Mutational analysis of a nanobody designed against YedF

A single tryptophan occurs in the sequence of the bacterial sulfurtransferase-like selenium metabolism protein YedF studied here. It lies in a loop, at a site that also takes in strand residues and a helical surface bearing leucine, threonine and aspartate. A nanobody directed at this site was mutated in successive steps, each applied to the best design so far, the current lead. All structures and effects on binding described here were predicted by computation, and none was measured.

Target sequence: MVMCGTDSLGSGDRELGGKLMTSFLRTLEEMGEELWQLVFVNSGVKLAIETSEVLDDLKRLERNGTTILVCGTCLTHFELLEKKQVGVTTNMLDIVTAMQLADKVINV

Starting nanobody sequence: EVQLVESGGGQVETGGSLRLSCQASGSISSLRRVAWFRQRPGKEREFVATIRIKKDKLTYGSSVKGRFTISRDNAKSTVYLQMNSLKPEDTAVYYCYADARRSMSWGQGTQVTVSS

This is the structural model for those sequences.
């Protein structure tokens, strides 16, 4: 299970962090079916909306068997609930449940 | 969407046993994980046991390890929780959870009450 807590990989330069996040998500495709779940919370939910530069990459991950979870409370906070284009809108109960069932949780 | 129906809850004395059943609306071979959770009075929902369907791998919460056993019957599309040596602190609503590729489902819950 991989959790993305922001739309940028790491803290510091925002433009570089955005590019690193794109590269990270594209590299996750190499895990294949070993990637059980990919979870977006906080500003990370912006990666799953219609204007995201990684939308096609996320759709490929989903088609290839990864379950993508997107925090519904977070989408509502950013007024993006109707703009989500990939993944299942979920809640904190389901996210915490997935964390408890995962063999490994990678937080980025 | 997989539907889950729990059964087998009830009232039992300390030291007793119960077997909970979770019947899925489709084949459990299409599921990835099936799990039992419980919610004790005044507490958050907590993990009890899980089975990874493809790997047939079982995992238990520390408070129930050695007393509870998760198992499955593919022909009946059912996952079981055998609960032995029950204690008053096992009193809770027990929930079945399952995930598949694009869905997650919870059952309605079944009450288990362990009396002194």
């Amino acid at each position: 299970m991989v959790m993305c807590g922001t739309d940028s990989l790491g803290s510091g330069d925002r433009e570089l962090g955005g590019k690193l996040m794109t590269s990270f998500l594209r590299t996750l495709e190499e895990m294949g079916e070993e990637l059980w779940q990919l979870v977006f919370v906080n500003s990370g939910v912006k990666l799953a909306i219609e204007t995201s530069e990684v939308l096609d990459d996320l759709k490929r991950l989903e088609r290839n068997g990864t379950t993508i979870l997107v925090c519904g409370t977070c989408l509502t906070h950013f007024e993006l609930l109707e703009k989500k284009q990939v993944g299942v809108t979920t809640n904190m109960l389901d996210i915490v449940t997935a964390m408890q069932l995962a063999d490994k949780v990678i937080n980025v | 969407e997989v539907q889950l129906v729990e059964s087998g809850g009830g009232q039992v004395e300390t030291g007793g046993s119960l077997r909970l059943s979770c019947q899925a609306s489709g084949s459990i071979s299409s599921l990835r994980r099936v799990a039992w959770f419980r919610q004790r009075p005044g507490k958050e929902r907590e993990f009890v046991a899980t089975i990874r369907i493809k790997k047939d791998k079982l995992t238990y919460g520390s408070s129930v390890k050695g007393r509870f056993t998760i198992s499955r019957d593919n022909a009946k599309s059912t996952v079981y929780l055998q609960m032995n040596s029950l204690k008053p602190e096992d009193t809770a609503v027990y929930y079945c959870y399952a995930d598949a590729r694009r869905s997650m489902s919870w059952g309605q819950g079944t009450q288990v009450t362990v009396s002194s």

Residues are numbered sequentially along each chain, without an antibody numbering scheme. In the starting model, the binder's Ala35, Phe37, Phe47, Thr50 and Tyr97 gathered around Leu101 of the target. From CDR3, Asp99 met the target's tryptophan, Trp36, while Met104 lay against target Leu69 and Asp94. Arg52 in CDR2 formed a salt bridge with target Asp103.

Step 1. Thr50→Asp/Lys57→Leu, both in CDR2, left predicted affinity essentially unchanged, and the starting design remained the lead. Asp50 rested on target Leu101 as the threonine had, while Leu57 gave up a marginal contact with target Asp103. The binder's Ala35 lost touch with Leu101, and its Asp99 with target Trp36, at no evident net cost.

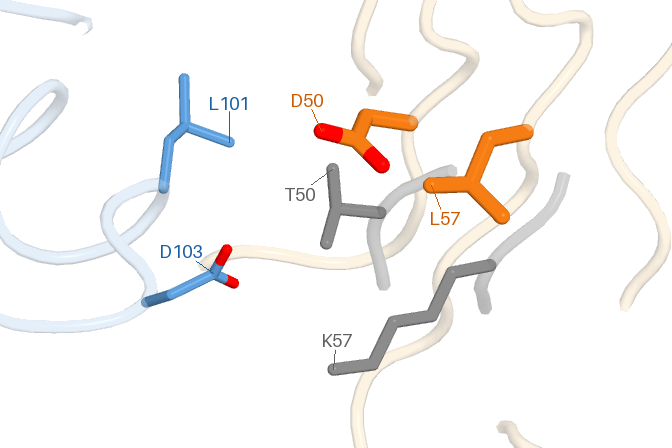
Thr50→Asp/Lys57→Leu is shown with target Leu101 and Asp103, with old side chains in gray, new ones in orange and target residues in blue. Dashes in these pictures mark polar contacts in a single prediction; the discussion ignores those that don't recur across predictions.

Step 2. Arg33→Phe/Arg102→Asp scored far below the current lead. Arg33 in CDR1 had lain against target Trp36 and hydrogen-bonded to the backbone of Leu101, and Arg102 in CDR3 had formed a salt bridge with target Glu62. The variant could not be placed reliably on the target. A phenylalanine side chain cannot donate a hydrogen bond, and aspartate might repel Glu62, so either mutation could have been responsible.

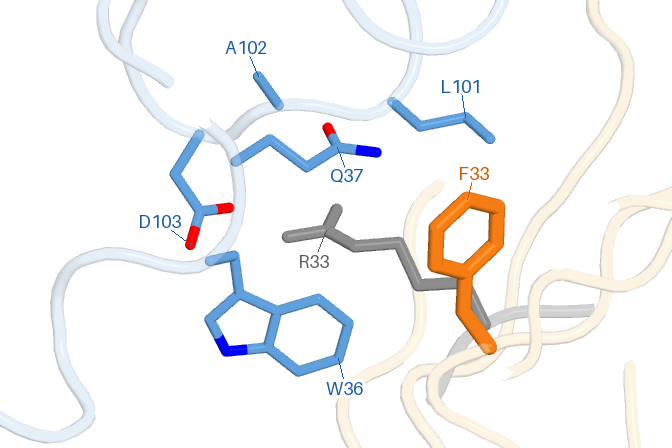
Arg33→Phe is shown with target Trp36, Gln37, Leu101, Ala102 and Asp103.

Step 3. Ala35→Asn/Thr50→Arg was predicted to impair binding severely. The original residues, in CDR1 and CDR2 respectively, were small and both touched target Leu101. No dependable arrangement of the complex emerged, but larger, strongly polar side chains may have crowded the space that received this leucine.

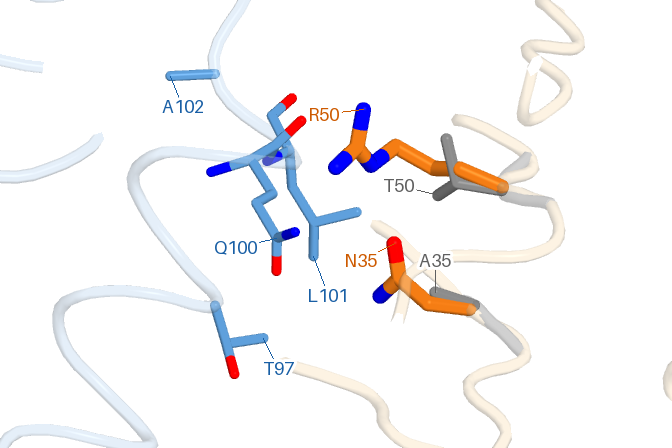
Ala35→Asn/Thr50→Arg is overlaid on the earlier design's pose, beside target Thr97, Gln100, Leu101 and Ala102.

Step 4. With Met104→Tyr in CDR3, predicted affinity rose, and the variant became the current lead. Tyrosine preserved the methionine's packing against target Leu69 and Asp94 and added hydrogen bonds to Thr90 and Asp94. A ring tipped with a hydroxyl appeared well suited to this partly nonpolar, partly polar patch, enough to outweigh the lost contact between binder Trp106 and target Leu93.

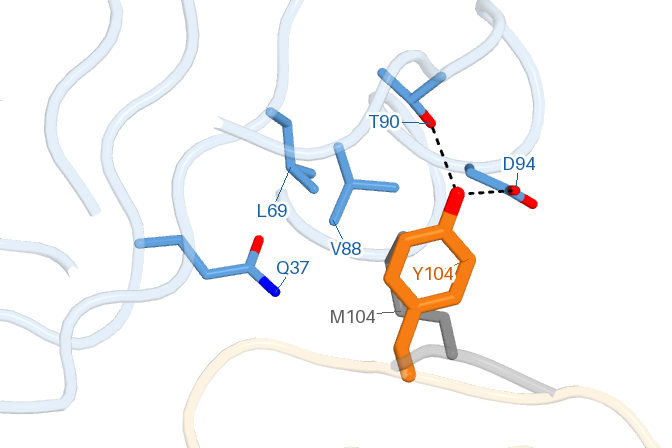
Met104→Tyr is shown among target Gln37, Leu69, Val88, Thr90 and Asp94.

Step 5. The predicted effect of Asp99→Gly/Tyr104→Phe was negative. Phe104 still lay against target Leu69 and Asp94 and also reached Val88, but it lacked the hydrogen bonds to Thr90 and Asp94. Gly99 only grazed target Trp36, with which the aspartate had both packed and hydrogen-bonded, and binder Arg32 lost a hydrogen bond to target Thr67. The result was consistent with a useful tyrosine hydroxyl, although it did not isolate that group.

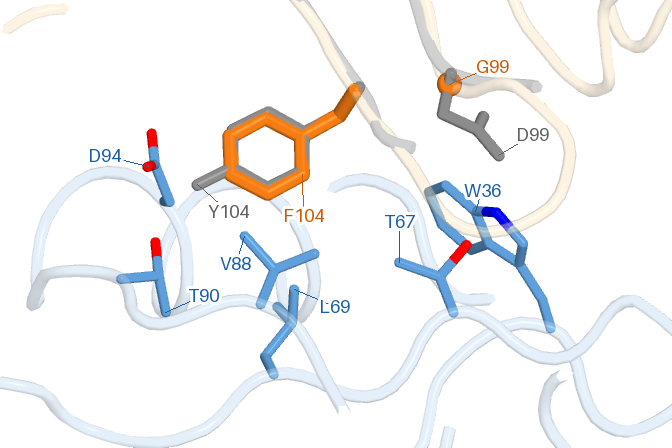
Asp99→Gly/Tyr104→Phe is shown with target Trp36, Thr67, Leu69, Val88, Thr90 and Asp94.

Step 6. The Asp99→Thr/Arg102→Asn variant was predicted to bind more weakly than the current lead. Thr99 made no lasting contact with the target. Asn102 retained the arginine's packing against target Glu62 and its main-chain hydrogen bond to Thr67, and added a bond to the Glu62 backbone. The visible loss was therefore at target Trp36, though that alone need not explain the decline.

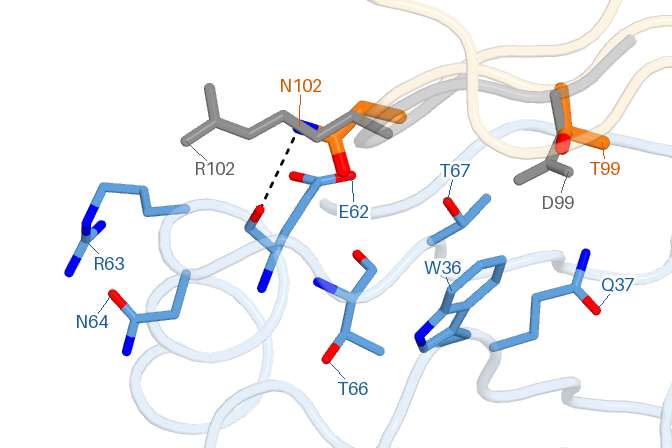
Asp99→Thr/Arg102→Asn appears with target residues including Trp36, Gln37, Glu62 and Thr67.

Step 7. Predicted affinity fell sharply with Asp99→Tyr/Arg102→Lys. Tyr99 spread across target Trp36, Gln37 and Thr67 and hydrogen-bonded to the Trp36 backbone. Lys102 engaged target Arg63 and Gly65 in place of Glu62, and both this position and binder Arg32 lost their hydrogen bonds to Thr67. The bulky ring may have displaced CDR3 along the target strand, but its effect could not be separated from that of the lysine.

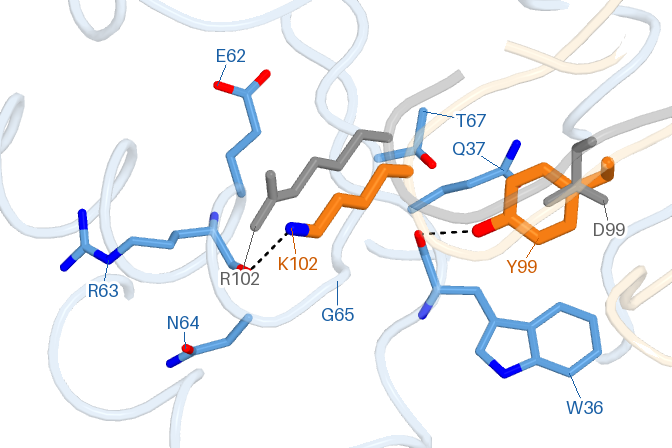
Asp99→Tyr/Arg102→Lys appears with target residues including Trp36, Gln37, Arg63, Gly65 and Thr67.

Step 8. Arg102→His scored level with the current lead and was not retained. Histidine stayed against target Glu62 and hydrogen-bonded to its backbone, while the main-chain bond to target Thr67 disappeared. This single mutation suggested that position 102 did not require a long, positively charged side chain.

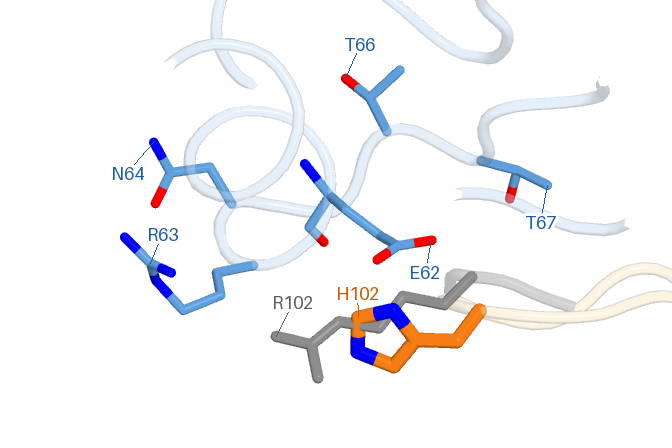
Arg102→His is shown beside target Glu62, Arg63, Asn64, Thr66 and Thr67.

Step 9. Asp99→Ile/Arg101→Ile had a strongly negative predicted effect. In the lead, Asp99 had contacted target Trp36, while Arg101, also in CDR3, had hydrogen-bonded to the backbone of target Asn64 and rested on Gly65. The variant yielded no trustworthy model of the complex. Loss of the arginine and a poor fit of β-branched side chains in the loop were both plausible causes.

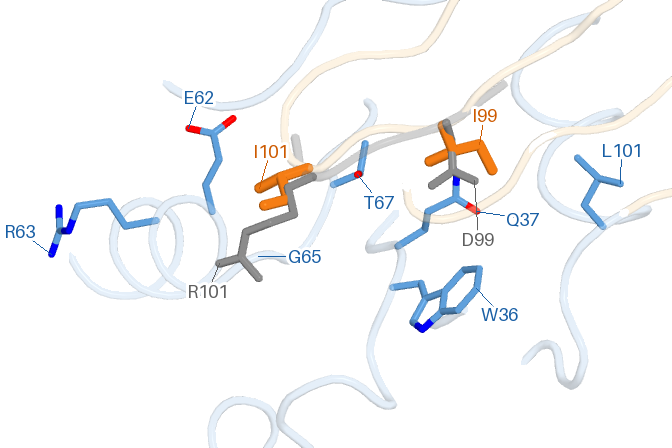
Asp99→Ile/Arg101→Ile is shown with target residues including Trp36, Gln37, Arg63, Gly65 and Thr67.

Step 10. Asp99→Asn/Ser103→Arg made no appreciable difference to predicted binding, and the lead stood. Asn99 left target Trp36 and merely brushed Gln37, while Arg103, like the serine, scarcely reached target Thr67. Binder Arg102 gained packing and a backbone-to-backbone hydrogen bond with target Gly65, as binder Arg32 lost its bond to Thr67. The aspartate's contacts with Trp36 thus seemed dispensable, or at least replaceable.

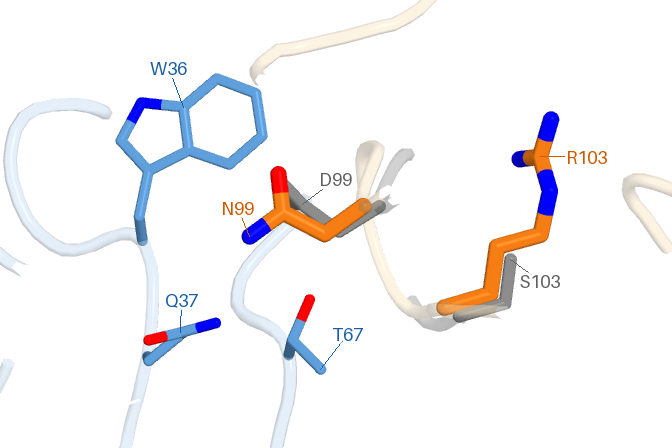
Asp99→Asn/Ser103→Arg is shown with target Trp36, Gln37 and Thr67.

Step 11. Ala100→Tyr/Arg102→Gly was predicted to improve binding, and both CDR3 mutations joined Tyr104 in the current lead. Where Ala100 had hardly touched target Thr67, Tyr100 hydrogen-bonded to it through the main chain. Gly102 kept its own main-chain bond to Thr67 but gave up target Glu62. Elsewhere, binder Arg32 exchanged its bond to Thr67 for one to the backbone of target Trp36, binder Arg52 settled against that tryptophan as Asp99 withdrew, and Tyr104 gained packing on target Thr90. Because the new ring made no steady contact itself, the benefit may have come from a reseating of the loop, to which either mutation could have contributed.

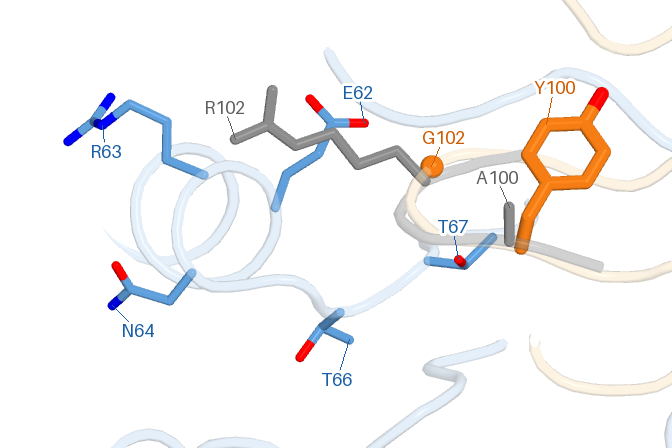
Ala100→Tyr/Arg102→Gly appears beside target Glu62, Arg63, Asn64, Thr66 and Thr67.

Step 12. After Ser103→Pro, predicted affinity fell steeply. The serine had made only glancing contact with target Thr67 and Val88, yet the proline variant had no reliable bound position. Proline lacks an amide hydrogen and restricts backbone geometry, which probably made it unsuitable for a segment that met the target through its main chain.

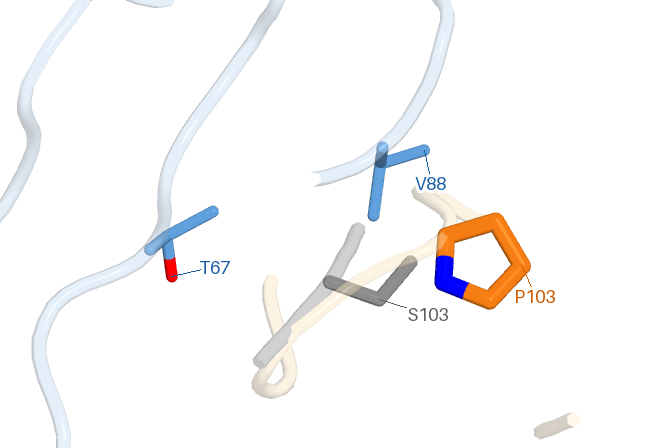
Ser103→Pro is shown with target Thr67 and Val88.

Step 13. The predicted effect of Gly102→Tyr was neutral, so glycine was kept. Tyrosine leaned on target Glu62 but lost the main-chain bond to Thr67. Binder Arg33 gained a salt bridge to target Asp103 and binder Asp99 regained its hydrogen bond to target Trp36, whereas binder Arg32 and Arg52 lost their contacts with that tryptophan. These gains and losses apparently cancelled.

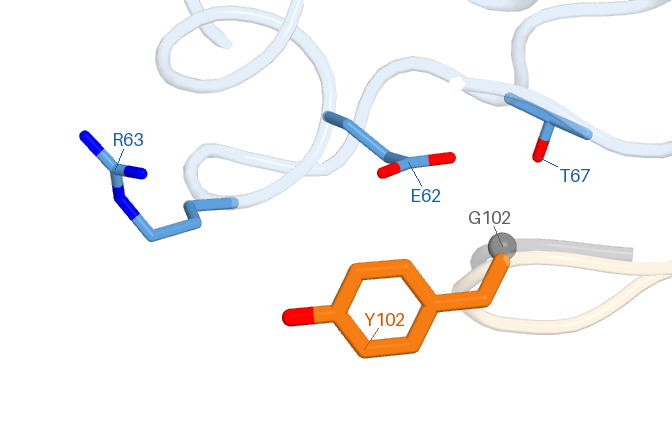
Gly102→Tyr is shown with target Glu62, Arg63 and Thr67.

Step 14. Arg52→Lys/Asp99→Leu scored above the current lead and replaced it. Lys52 reproduced the arginine's packing on target Trp36 and its salt bridge with Asp103. Leu99 lay against target Trp36, Gln37 and Thr67, where the aspartate had by then made only faint contact. New salt bridges linked binder Arg32 and Arg101 to target Glu33, and binder Arg33 to target Asp103, although each of these arginines gave up another contact. Leucine plausibly offered the indole a nonpolar partner without the bulk of tyrosine or the β-branching of threonine and isoleucine. That reading remained tentative, since those residues had been tried in an earlier lead and every mutation at position 99 had come with a second one.

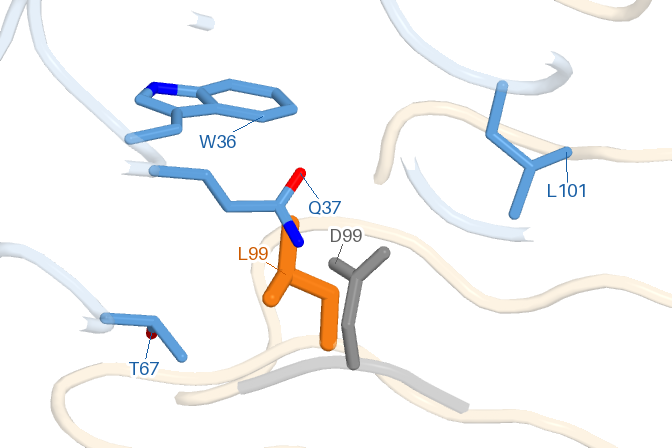
Asp99→Leu is shown among target Trp36, Gln37, Thr67 and Leu101.

Step 15. Asp56→Asn in CDR2 neither raised nor lowered predicted affinity noticeably and was not carried forward. Neither side chain held a persistent contact with the target, so the charge at this position appeared to matter little.

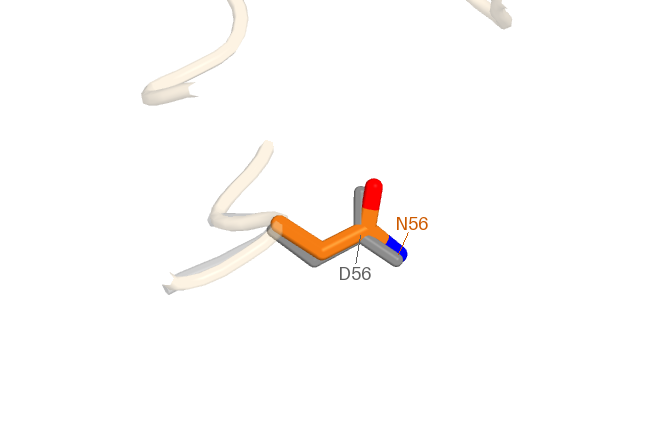
Asp56→Asn is shown with no target residue near enough to be drawn.

Step 16. Arg33→Gln/Tyr100→Ala scored about the same as the current lead, which was retained. Gln33 packed against target Trp36 and Leu101, without the arginine's salt bridge to Asp103 or its bond to the Leu101 backbone. Ala100 preserved the main-chain bond to target Thr67, although binder Tyr104 no longer packed against target Thr90. In this background, the bond from position 100 evidently did not depend on an aromatic ring.

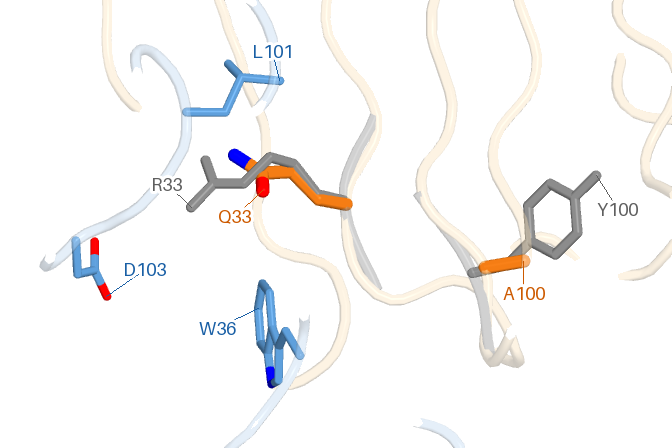
Arg33→Gln/Tyr100→Ala appears with target Trp36, Leu101 and Asp103.

Step 17. The Ser103→Leu variant was predicted to bind about as tightly as the lead and was set aside. Leucine maintained the main-chain hydrogen bond that the serine now made to target Thr67 and added contact with Val88, while binder Tyr104 lost its packing on target Thr90. Tolerance of this larger residue supported the inference that proline had acted through the backbone.

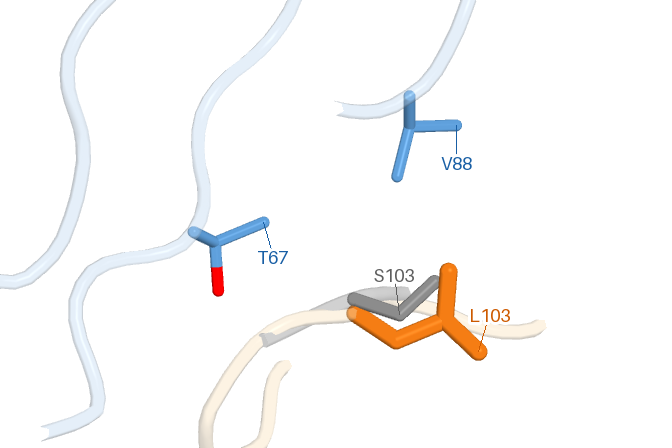
Ser103→Leu is shown beside target Thr67 and Val88.

Step 18. Tyr100→Trp/Ser103→Val was predicted to impair binding. Both positions kept their main-chain bonds to target Thr67, binder Gly102 gained a backbone bond with target Gly65, and binder Tyr104 reached target Val88. The salt bridge from binder Arg33 to target Asp103 was lost, but it had also been lost without net penalty in step 16. The contacts therefore did not explain the decline.

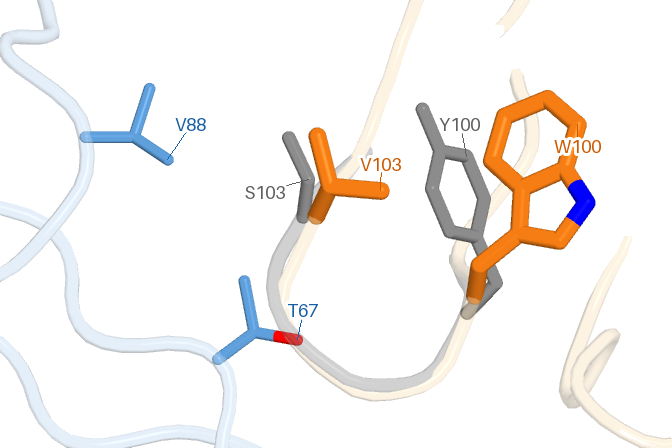
Tyr100→Trp/Ser103→Val is shown with target Thr67 and Val88.

The best design overall was the lead established in step 14, carrying Arg52→Lys/Asp99→Leu/Ala100→Tyr/Arg102→Gly/Met104→Tyr. It was predicted to bind far more tightly than the starting nanobody, and its interface was modelled with confidence.

Final nanobody sequence: EVQLVESGGGQVETGGSLRLSCQASGSISSLRRVAWFRQRPGKEREFVATIKIKKDKLTYGSSVKGRFTISRDNAKSTVYLQMNSLKPEDTAVYYCYALYRGSYSWGQGTQVTVSS

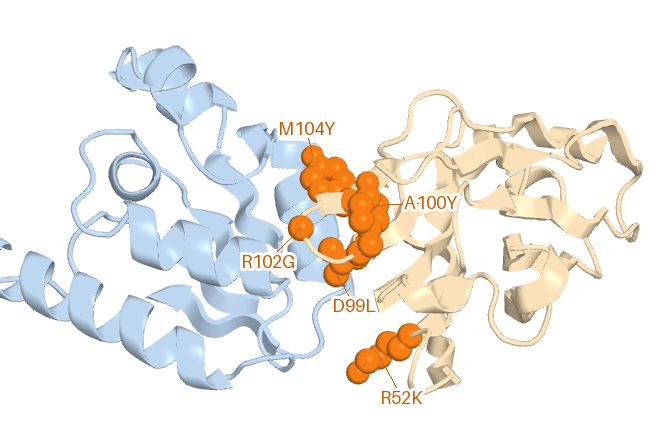
The whole final complex is shown with the target in pale blue, the binder in pale orange and the side chains that differ from the start as orange spheres.

Taken together, the predictions favored a binder whose CDR3 followed the target strand at Thr67, hydrogen-bonding through the main chain at positions 100, 102 and 103. Side-chain identity there was fairly permissive, with tyrosine or alanine accepted at 100, glycine or tyrosine at 102, and serine or leucine at 103. The clearest preference, and the only gain traced to a single mutation, was for tyrosine at 104, which combined packing on target Leu69 with hydrogen bonds to Thr90 and Asp94. Around target Trp36, the favored combination was a medium-sized aliphatic residue, leucine, at binder position 99 and a lysine at 52 that also reached target Asp103.

The favored model also enclosed target Leu101 with small binder residues at 35 and 50 and aromatic ones at 37, 47 and 97, while binder Trp106 met target Asp94 and Thr97; these aromatic residues were never varied. Binder arginines at 32, 33 and 101 complemented the target's acidic Glu33 and Asp103, although glutamine was tolerated at position 33 of the binder. The predictions argued directly against proline at binder position 103. On the weaker evidence of paired mutations, they also disfavored larger polar residues at 35 and 50 together, phenylalanine at 33 with aspartate at 102, tryptophan at 100 with valine at 103, loss of the Tyr104 hydroxyl or of Arg101, and glycine, tyrosine or β-branched residues at 99.